The binder covers a patch of the DUF2529 domain-containing protein made mostly from two stretches of helix and a nearby loop. Target residues E21, E22 and D25 give one side of it a negative charge. R96 and K100 make another part positive, with T99, H102 and I103 alongside. Between them, Q118 to D126 offer exposed backbone, plus the greasy side chains of F122 and L124.

Target sequence: MIPIFTTQLMGRVKAVREKEEEFEDAARLLAQALVGEGTIYVYGCRELRGVTAEAEYGTDRDERIKPLTQDNLSELTPADRVLLFAPFTNDGEACRMATKLHIQGVPFASVSNFHDEQDASFSLADLHIDFESDIGLVPDEEGNRSGYPTSIIGLYTYFCIMLTVKEIMSEY

The starting binder is an 80-residue, three-helix minibinder.

Starting binder sequence: RRLSPEERAARERFRRFVDLAIAALAAALPSGEWDPDVELTEDQEEAALATFLEALQKFPPEQREEGLAVLRPLIRLTRR

Computed backbone of the complex, before any changes:
Amino acid sequence: MIPIFTTQLMGRVKAVREKEEEFEDAARLLAQALVGEGTIYVYGCRELRGVTAEAEYGTDRDERIKPLTQDNLSELTPADRVLLFAPFTNDGEACRMATKLHIQGVPFASVSNFHDEQDASFSLADLHIDFESDIGLVPDEEGNRSGYPTSIIGLYTYFCIMLTVKEIMSEY
Amino acid sequence: RRLSPEERAARERFRRFVDLAIAALAAALPSGEWDPDVELTEDQEEAALATFLEALQKFPPEQREEGLAVLRPLIRLTRR
């Protein structure tokens, strides 16, 4: 199982790596907070909560890049930017957060597997990055699938975007 | 994925319907503010629908059905 999972996961990482223009678009949106008076907030739904923990605790953490929480949500302004992660665009938590951000006038990028263009986490986002990684990478003995890569691909994408933000900011 | 100009225009129209729907939902609540975490009563849903239908009257009839499709998903966010 592990060799198959590893090979398939490397293929998914390579596919996501090719989204350089989408990473730059997301990073430029987020960098608008840092050029101004705002902060970048990170919110991860379900198995994507690991990106929130990376923003809060990770070695790469930055004081201008914070987890979005119930405590600070009401304090966000249009100067802030949000990076919203979810397993799918129809995730209920993601759609509720997208709606709250829209009501507050806070621009955001949404990162998830695509489900439908009318899902609030897609339609209300300033841009969306599709993981295209919604199946398990390994069949089991019964032909069922396991090794769903969502949390790993989410973290990989988080770093691709944030490293691009760092590169953009180095030009100022 | 980057959107074509046509897709972008359709998305902007959809967002305008969302804003009208949010305003209608807010008007149906005593607070005057809609919170997607708070479930609506049947009376509040009916009031929001009536307000939203009135707002849709300024659109061509062929677009009103598209607009109506926006309100129901927003109400469902509260019903988890």

At the start, binder residues F14, R15, V18, D19 and I22 on helix 1 faced the target, as did R11. The loop residues W34, P36 and D37 sat by T99 and K100, R1 and R2 sat by the acidic side, and L77 on helix 3 lay against C95 and R96. Every structure and every binding result below came from a structure prediction model, not from an experiment. Each trial was compared with the incumbent, meaning the best design up to that point.

### Trial 1: F14Y and V18A

Both swaps were on helix 1 of the binder. F14 rested against target residues Q118 and S123, and V18 sat against L124. F14Y kept an aromatic ring and added a hydroxyl, while V18A trimmed a greasy side chain.

Predicted binding was stronger, so this pair became the incumbent. In the model, the Y14 side chain hydrogen-bonded to the backbone of Q118 and also reached L124, while A18 made only slight contact with L124. The added hydroxyl is a plausible reason for the gain, but the two swaps were never separated.

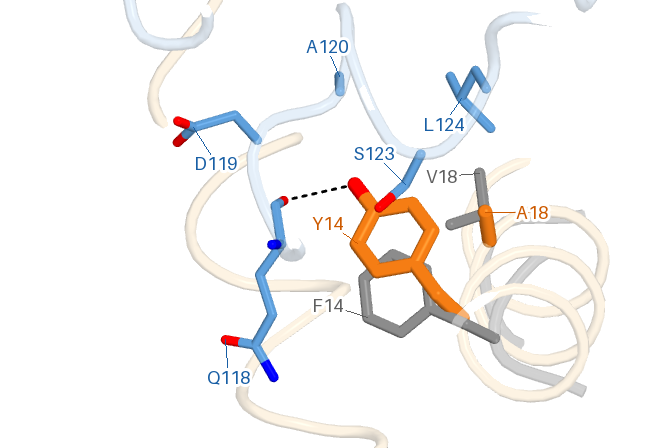
Close-up of F14Y and V18A near target residues Q118, D119, A120, S123 and L124, with old side chains in gray, new ones in orange and the target's residues in blue. Only one of the repeated predictions is pictured each time, with dashes for its possible hydrogen bonds; only those that persist from model to model count as bonds in the text.

### Trial 2: I22W and D37R

I22, on helix 1, sat against target residue I103. D37, in the loop after that helix, formed salt bridges with R96 and K100. I22W brought a much larger ring, and D37R reversed a charge.

Predicted binding was far weaker, and the incumbent stayed. The model gave no placement it trusted, so there were no new contacts to interpret. An arginine facing R96 and K100 would be expected to repel them, though the bulk of W22 could also have contributed.

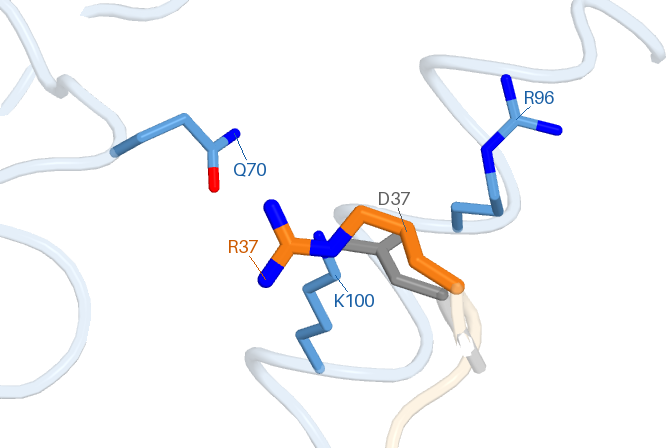
Close-up of D37R, laid onto the earlier design's pose, near target residues Q70, R96 and K100.

### Trial 3: R1Y and L77E

The backbone of R1, at the start of the binder, hydrogen-bonded to target residue E22. L77, on helix 3, packed against C95 and R96. The swaps put an aromatic residue at 1 and an acid at 77.

The model saw no real difference in predicted binding, and the incumbent was kept. Y1 had no lasting contact with the target, and E77 only grazed R96. Nearby, P36 gained contact with R96 while D37 lost its salt bridge to it. A negative side chain may be tolerable beside R96, which could help explain why losing the greasy contact cost so little.

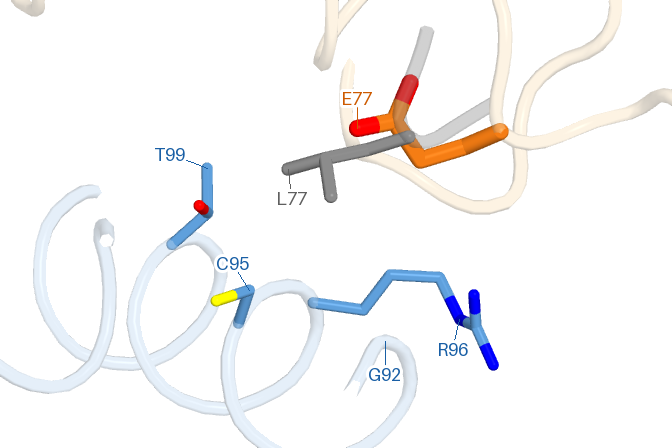
Close-up of L77E near target residues G92, C95, R96 and T99.

### Trial 4: R2L and D37R

R2, in the loop before helix 1, formed a salt bridge with target residue E21. D37 still faced R96 and K100. R2L removed a positive charge from the acidic side of the site, and D37R placed one on the basic side.

Predicted binding was again far weaker, and the swaps were dropped. No trustworthy placement came out, so the contacts can't be compared. Both changes work against the target's local charge, and this trial can't divide the blame between them.

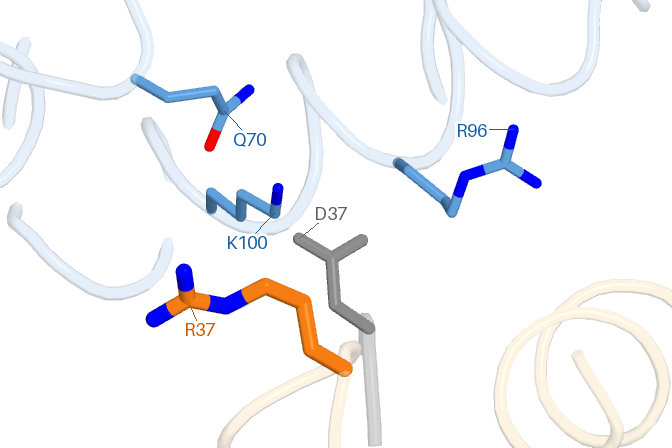
Close-up of D37R, laid onto the earlier design's pose, near target residues Q70, R96 and K100.

### Trial 5: D37N

This swap tested position 37 alone. D37 held salt bridges with target residues R96 and K100 and lay against K100. Asparagine is similar in size and still polar, but carries no charge.

Predicted binding was about the same, so the incumbent remained. N37 hydrogen-bonded to R96, and P36 also came to rest on R96. Apparently a neutral polar group can stand in for the acid here, which suggests that the negative charge is useful but not essential.

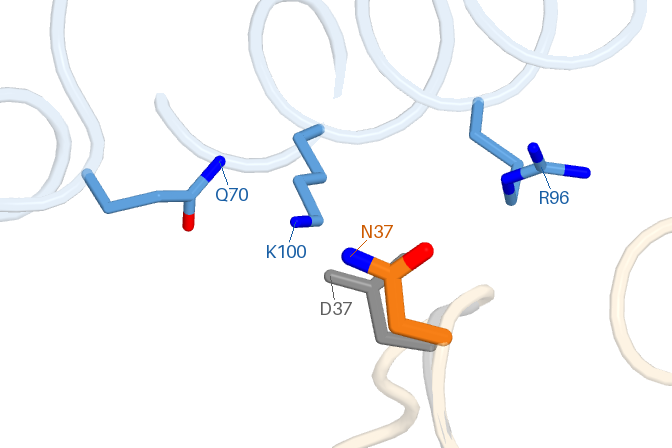
Close-up of D37N near target residues Q70, R96 and K100.

### Trial 6: Y14R and P36L

Y14 hydrogen-bonded to the backbone of target residue Q118 and packed on Q118, S123 and L124. P36, in the loop, lay on T99 and K100. One swap exchanged a ring for a long, charged chain, and the other replaced proline with a more flexible greasy residue.

The result was weaker predicted binding, and neither swap was carried forward. R14 still lay on Q118 and S123 but lost the hydrogen bond and the L124 contact. L36 actually gained contact with R96, yet W34, D37 and L77 each lost a contact nearby. The trial alone can't say which swap mattered more.

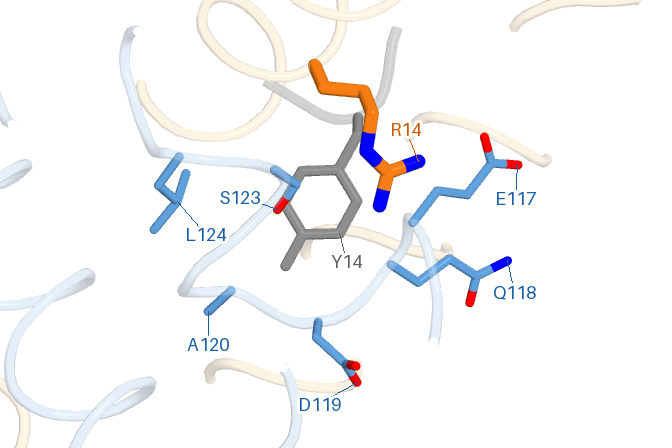
Close-up of Y14R near target residues E117, Q118, D119, A120, S123 and L124.

### Trial 7: Y14S and R80Y

Y14 was swapped again, this time for a small polar residue. R80, at the far end of the binder, barely met target residue R96, which carries the same charge. R80Y removed that charge.

Predicted binding held level, and the incumbent stayed in place. S14 made only faint contact with S123, and Y80 had no stable contact at all. R11 and R15 each lost a contact too, while P36 gained one with R96. Relief of the like charges near R96 may have offset the losses, but the contacts don't settle it.

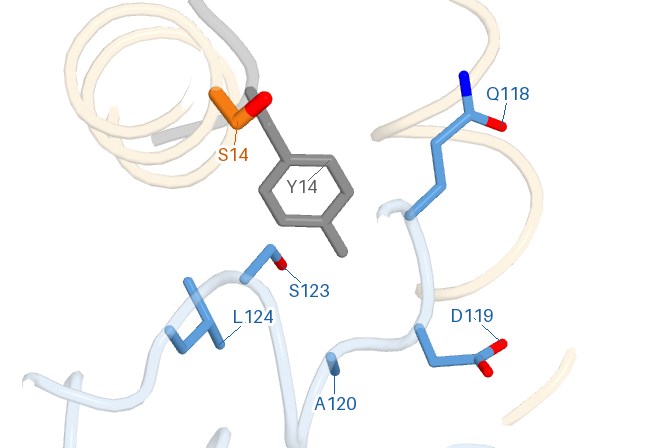
Close-up of Y14S near target residues Q118, D119, A120, S123 and L124.

### Trial 8: D19Q

D19, on helix 1, hydrogen-bonded to target residue H102. Glutamine is longer and neutral, but it can still hydrogen-bond.

Predicted binding was weaker, so D19 stayed. Q19 rested against H102 without the hydrogen bond. Y14 shifted as well, losing its bond to the Q118 backbone and its contacts with S123 and L124. The longer side chain may simply have fitted less well beside H102.

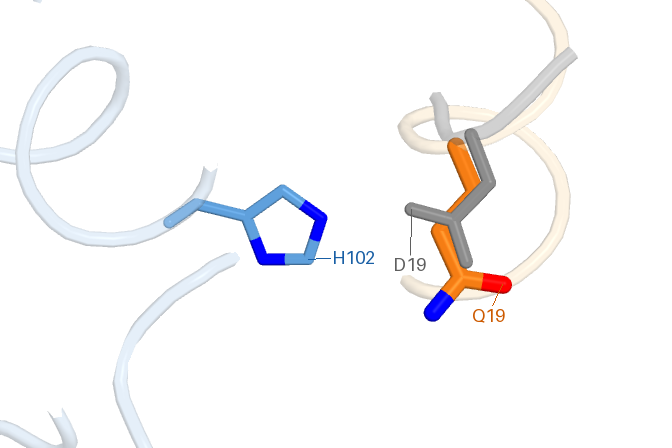
Close-up of D19Q near target residue H102.

### Trial 9: R11Y

The side chain of R11, on helix 1, hydrogen-bonded to the backbone of target residues A125 and D126. Tyrosine replaced a long, flexible, charged chain with a rigid ring.

Predicted binding was far weaker, and the swap was rejected. The model could not place the complex with confidence, leaving no new contacts to describe. A likely reason is that the stiff ring could not take over the job of the flexible chain.

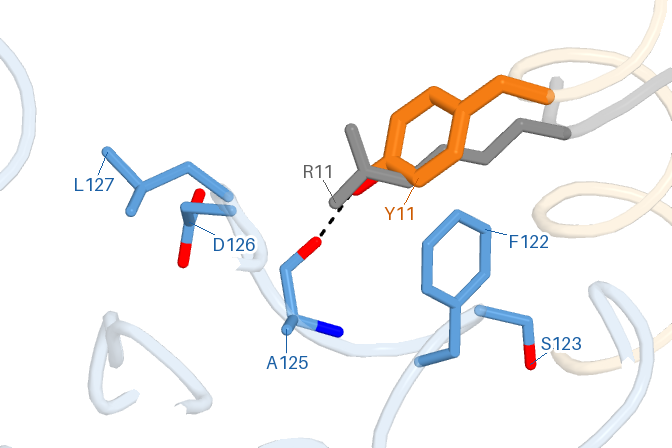
Close-up of R11Y near target residues F122, S123, A125, D126 and L127.

### Trial 10: R1N and A69I

The R1 backbone hydrogen-bonded to target residue E22, and A69, on helix 3, just touched Q118. R1N shortened the side chain and removed its charge. A69I added greasy bulk.

This pair gave weaker predicted binding, and the incumbent held. N1 scarcely met E22, while I69 packed on Q118. R11 gained contact with F122 but lost its hydrogen bond to the D126 backbone. The R1 backbone bond had also disappeared in trial 3 without a clear cost, so its loss is not a sufficient explanation.

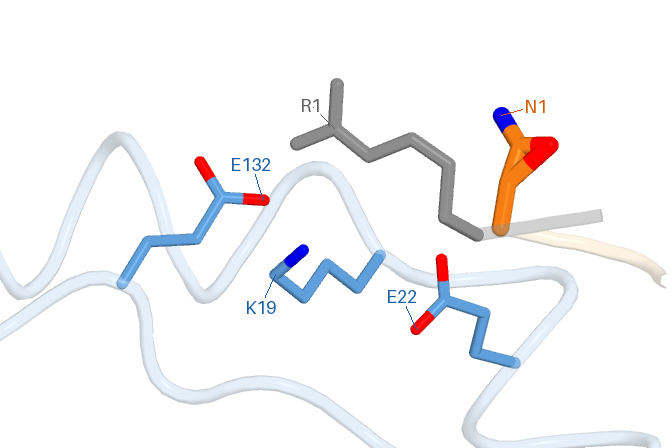
Close-up of R1N near target residues K19, E22 and E132.

### Trial 11: L71F

L71, on helix 3, had no stable contact with the target. L71F exchanged one greasy side chain for a larger, aromatic one.

Predicted binding was far stronger, and L71F joined the incumbent. F71 did not touch the target either. Elsewhere, R11 came to lie on S123, and P36 on R96 and I103. Those contacts don't explain so large a gain; an indirect effect of the bigger side chain on the binder's own shape is possible, but unproven.

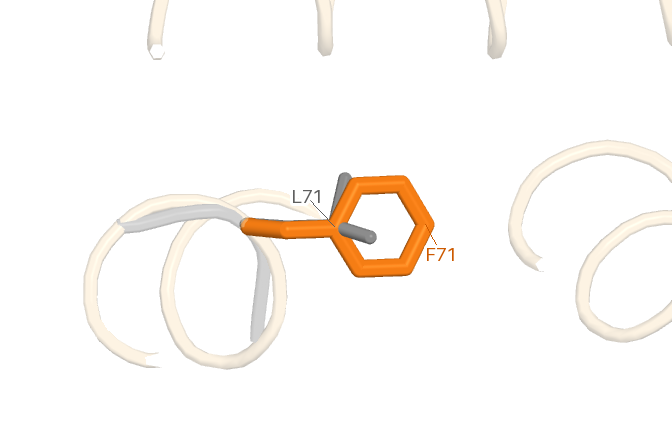
Close-up of L71F, with no target residue close enough to be drawn.

### Trial 12: Y14R

Here Y14R was tried without a partner. In the incumbent, Y14 packed on target residues Q118, S123 and L124.

Predicted binding was weaker, and Y14 was kept. R14 formed a salt bridge with E117, and R15 formed one with D126. However, R15 lost its hydrogen bond to the S123 backbone and its contact with L124. The new salt bridges evidently did not make up for the change, perhaps because a long charged chain suits this spot poorly.

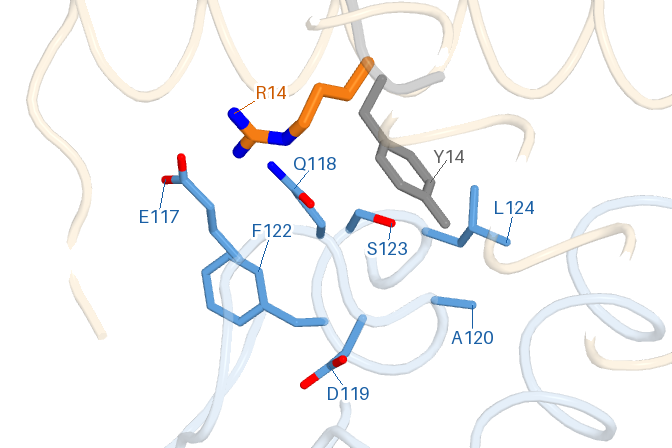
Close-up of Y14R near target residues E117, Q118, D119, A120, F122, S123 and L124.

### Trial 13: D19S and P73A

D19 hydrogen-bonded to target residue H102, while P73, on helix 3, had no steady contact with the target. D19S gave a smaller, neutral residue, and P73A replaced proline with alanine.

Predicted binding was stronger, so both swaps entered the incumbent. S19 kept the hydrogen bond to H102, and A73 still touched nothing on the target. Y14 gained contact with A120, W34 with I103, and R15 a salt bridge with D126, although D37 lost its salt bridge with R96. Alanine generally suits a helix better than proline, so P73A may have helped from a distance, but its share is unknown.

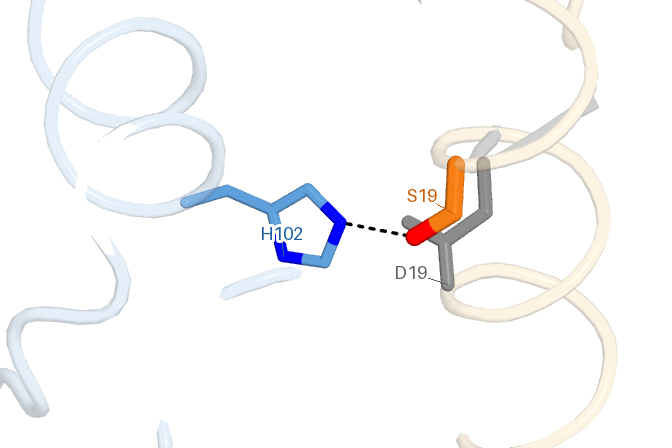
Close-up of D19S near target residue H102.

### Trial 14: A18E and E54F

A18 lightly touched target residues H102 and L124. E54, on helix 2, had no stable target contact. A18E introduced a longer, charged side chain, and E54F replaced an acid with a greasy ring.

Predicted binding was far weaker, and both swaps were discarded. E18 did hydrogen-bond to S123 and pack on L124, but Y14 lost its bond to the Q118 backbone, and R1 lost a backbone bond to H128. A charge beside greasy L124 is a reasonable suspect, though E54F may share the blame.

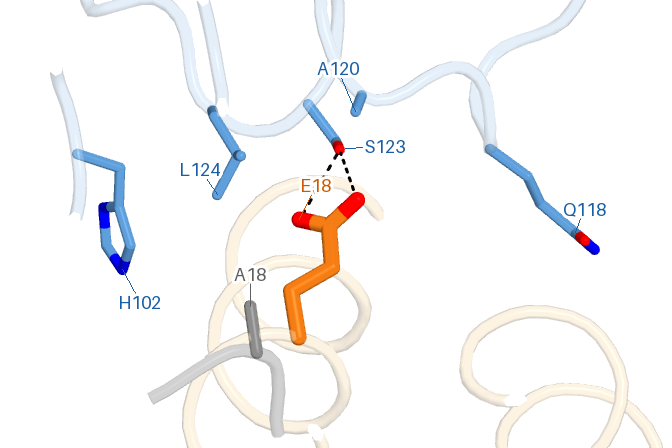
Close-up of A18E near target residues H102, Q118, A120, S123 and L124.

### Trial 15: R11Q and D35W

R11 packed on target residue S123 and hydrogen-bonded to the backbone of A125 and D126. D35, in the loop, only brushed I103. R11Q removed a charge but kept a flexible polar chain, and D35W added a large ring.

Predicted binding was much the same, so the incumbent stood. Q11 hydrogen-bonded to the backbone of S123 and A125, and W35 packed on K100, I103 and Q104. Glutamine's polarity probably preserved much of R11's role, although W35 may have compensated for some loss.

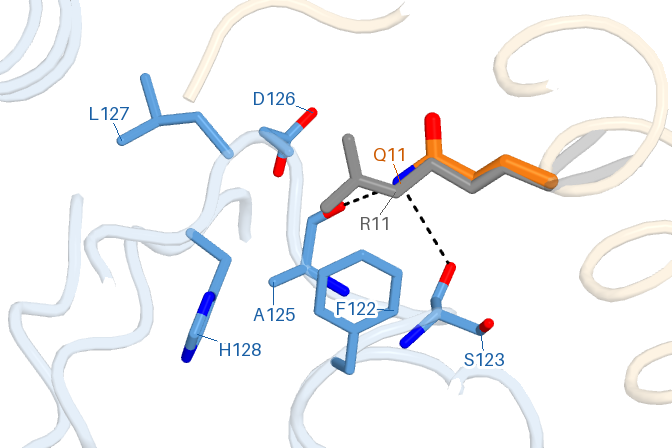
Close-up of R11Q near target residues F122, S123, A125, D126, L127 and H128.

### The best design and what this target wants

The best design was the one from trial 13, carrying F14Y, V18A, D19S, L71F and P73A. Its predicted binding was far stronger than the starting binder's.

Final binder sequence: RRLSPEERAARERYRRFASLAIAALAAALPSGEWDPDVELTEDQEEAALATFLEALQKFPPEQREEGLAVFRALIRLTRR

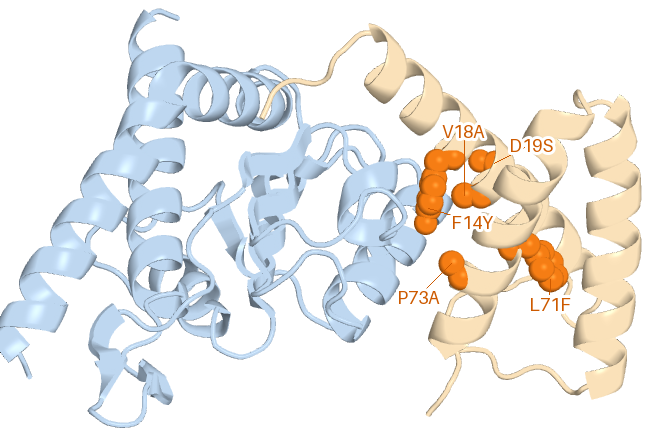
The whole final complex, with the target in pale blue, the binder in pale orange and the side chains that differ from the start shown as orange spheres.

The predictions favor a helix 1 that meets the target's Q118 to D126 stretch with polar, flexible chains at 11 and 15. At 11, arginine served well, glutamine was tolerated alongside D35W, and tyrosine failed badly. Position 15 was never swapped. Tyrosine is the safest choice at 14; serine passed alongside R80Y, but arginine did worse both times. Keep 18 small and uncharged, since glutamate did badly there, albeit with E54F. At 19, a short side chain that hydrogen-bonds to H102 looks best.

Around R96 and K100, use an acid or a neutral polar residue at 37 and avoid arginine, which was present in two of the large failures. At 2, a positive charge suits E21 and D25, although R2L was tested only alongside D37R. W34 and P36 add contacts with T99, and L77 covers C95 and R96, but glutamate at 77 cost little when paired with R1Y.

Finally, don't judge a swap only by what it touches. L71F brought the largest single gain without meeting the target, while Y14R and A18E gained polar contacts and still lost ground.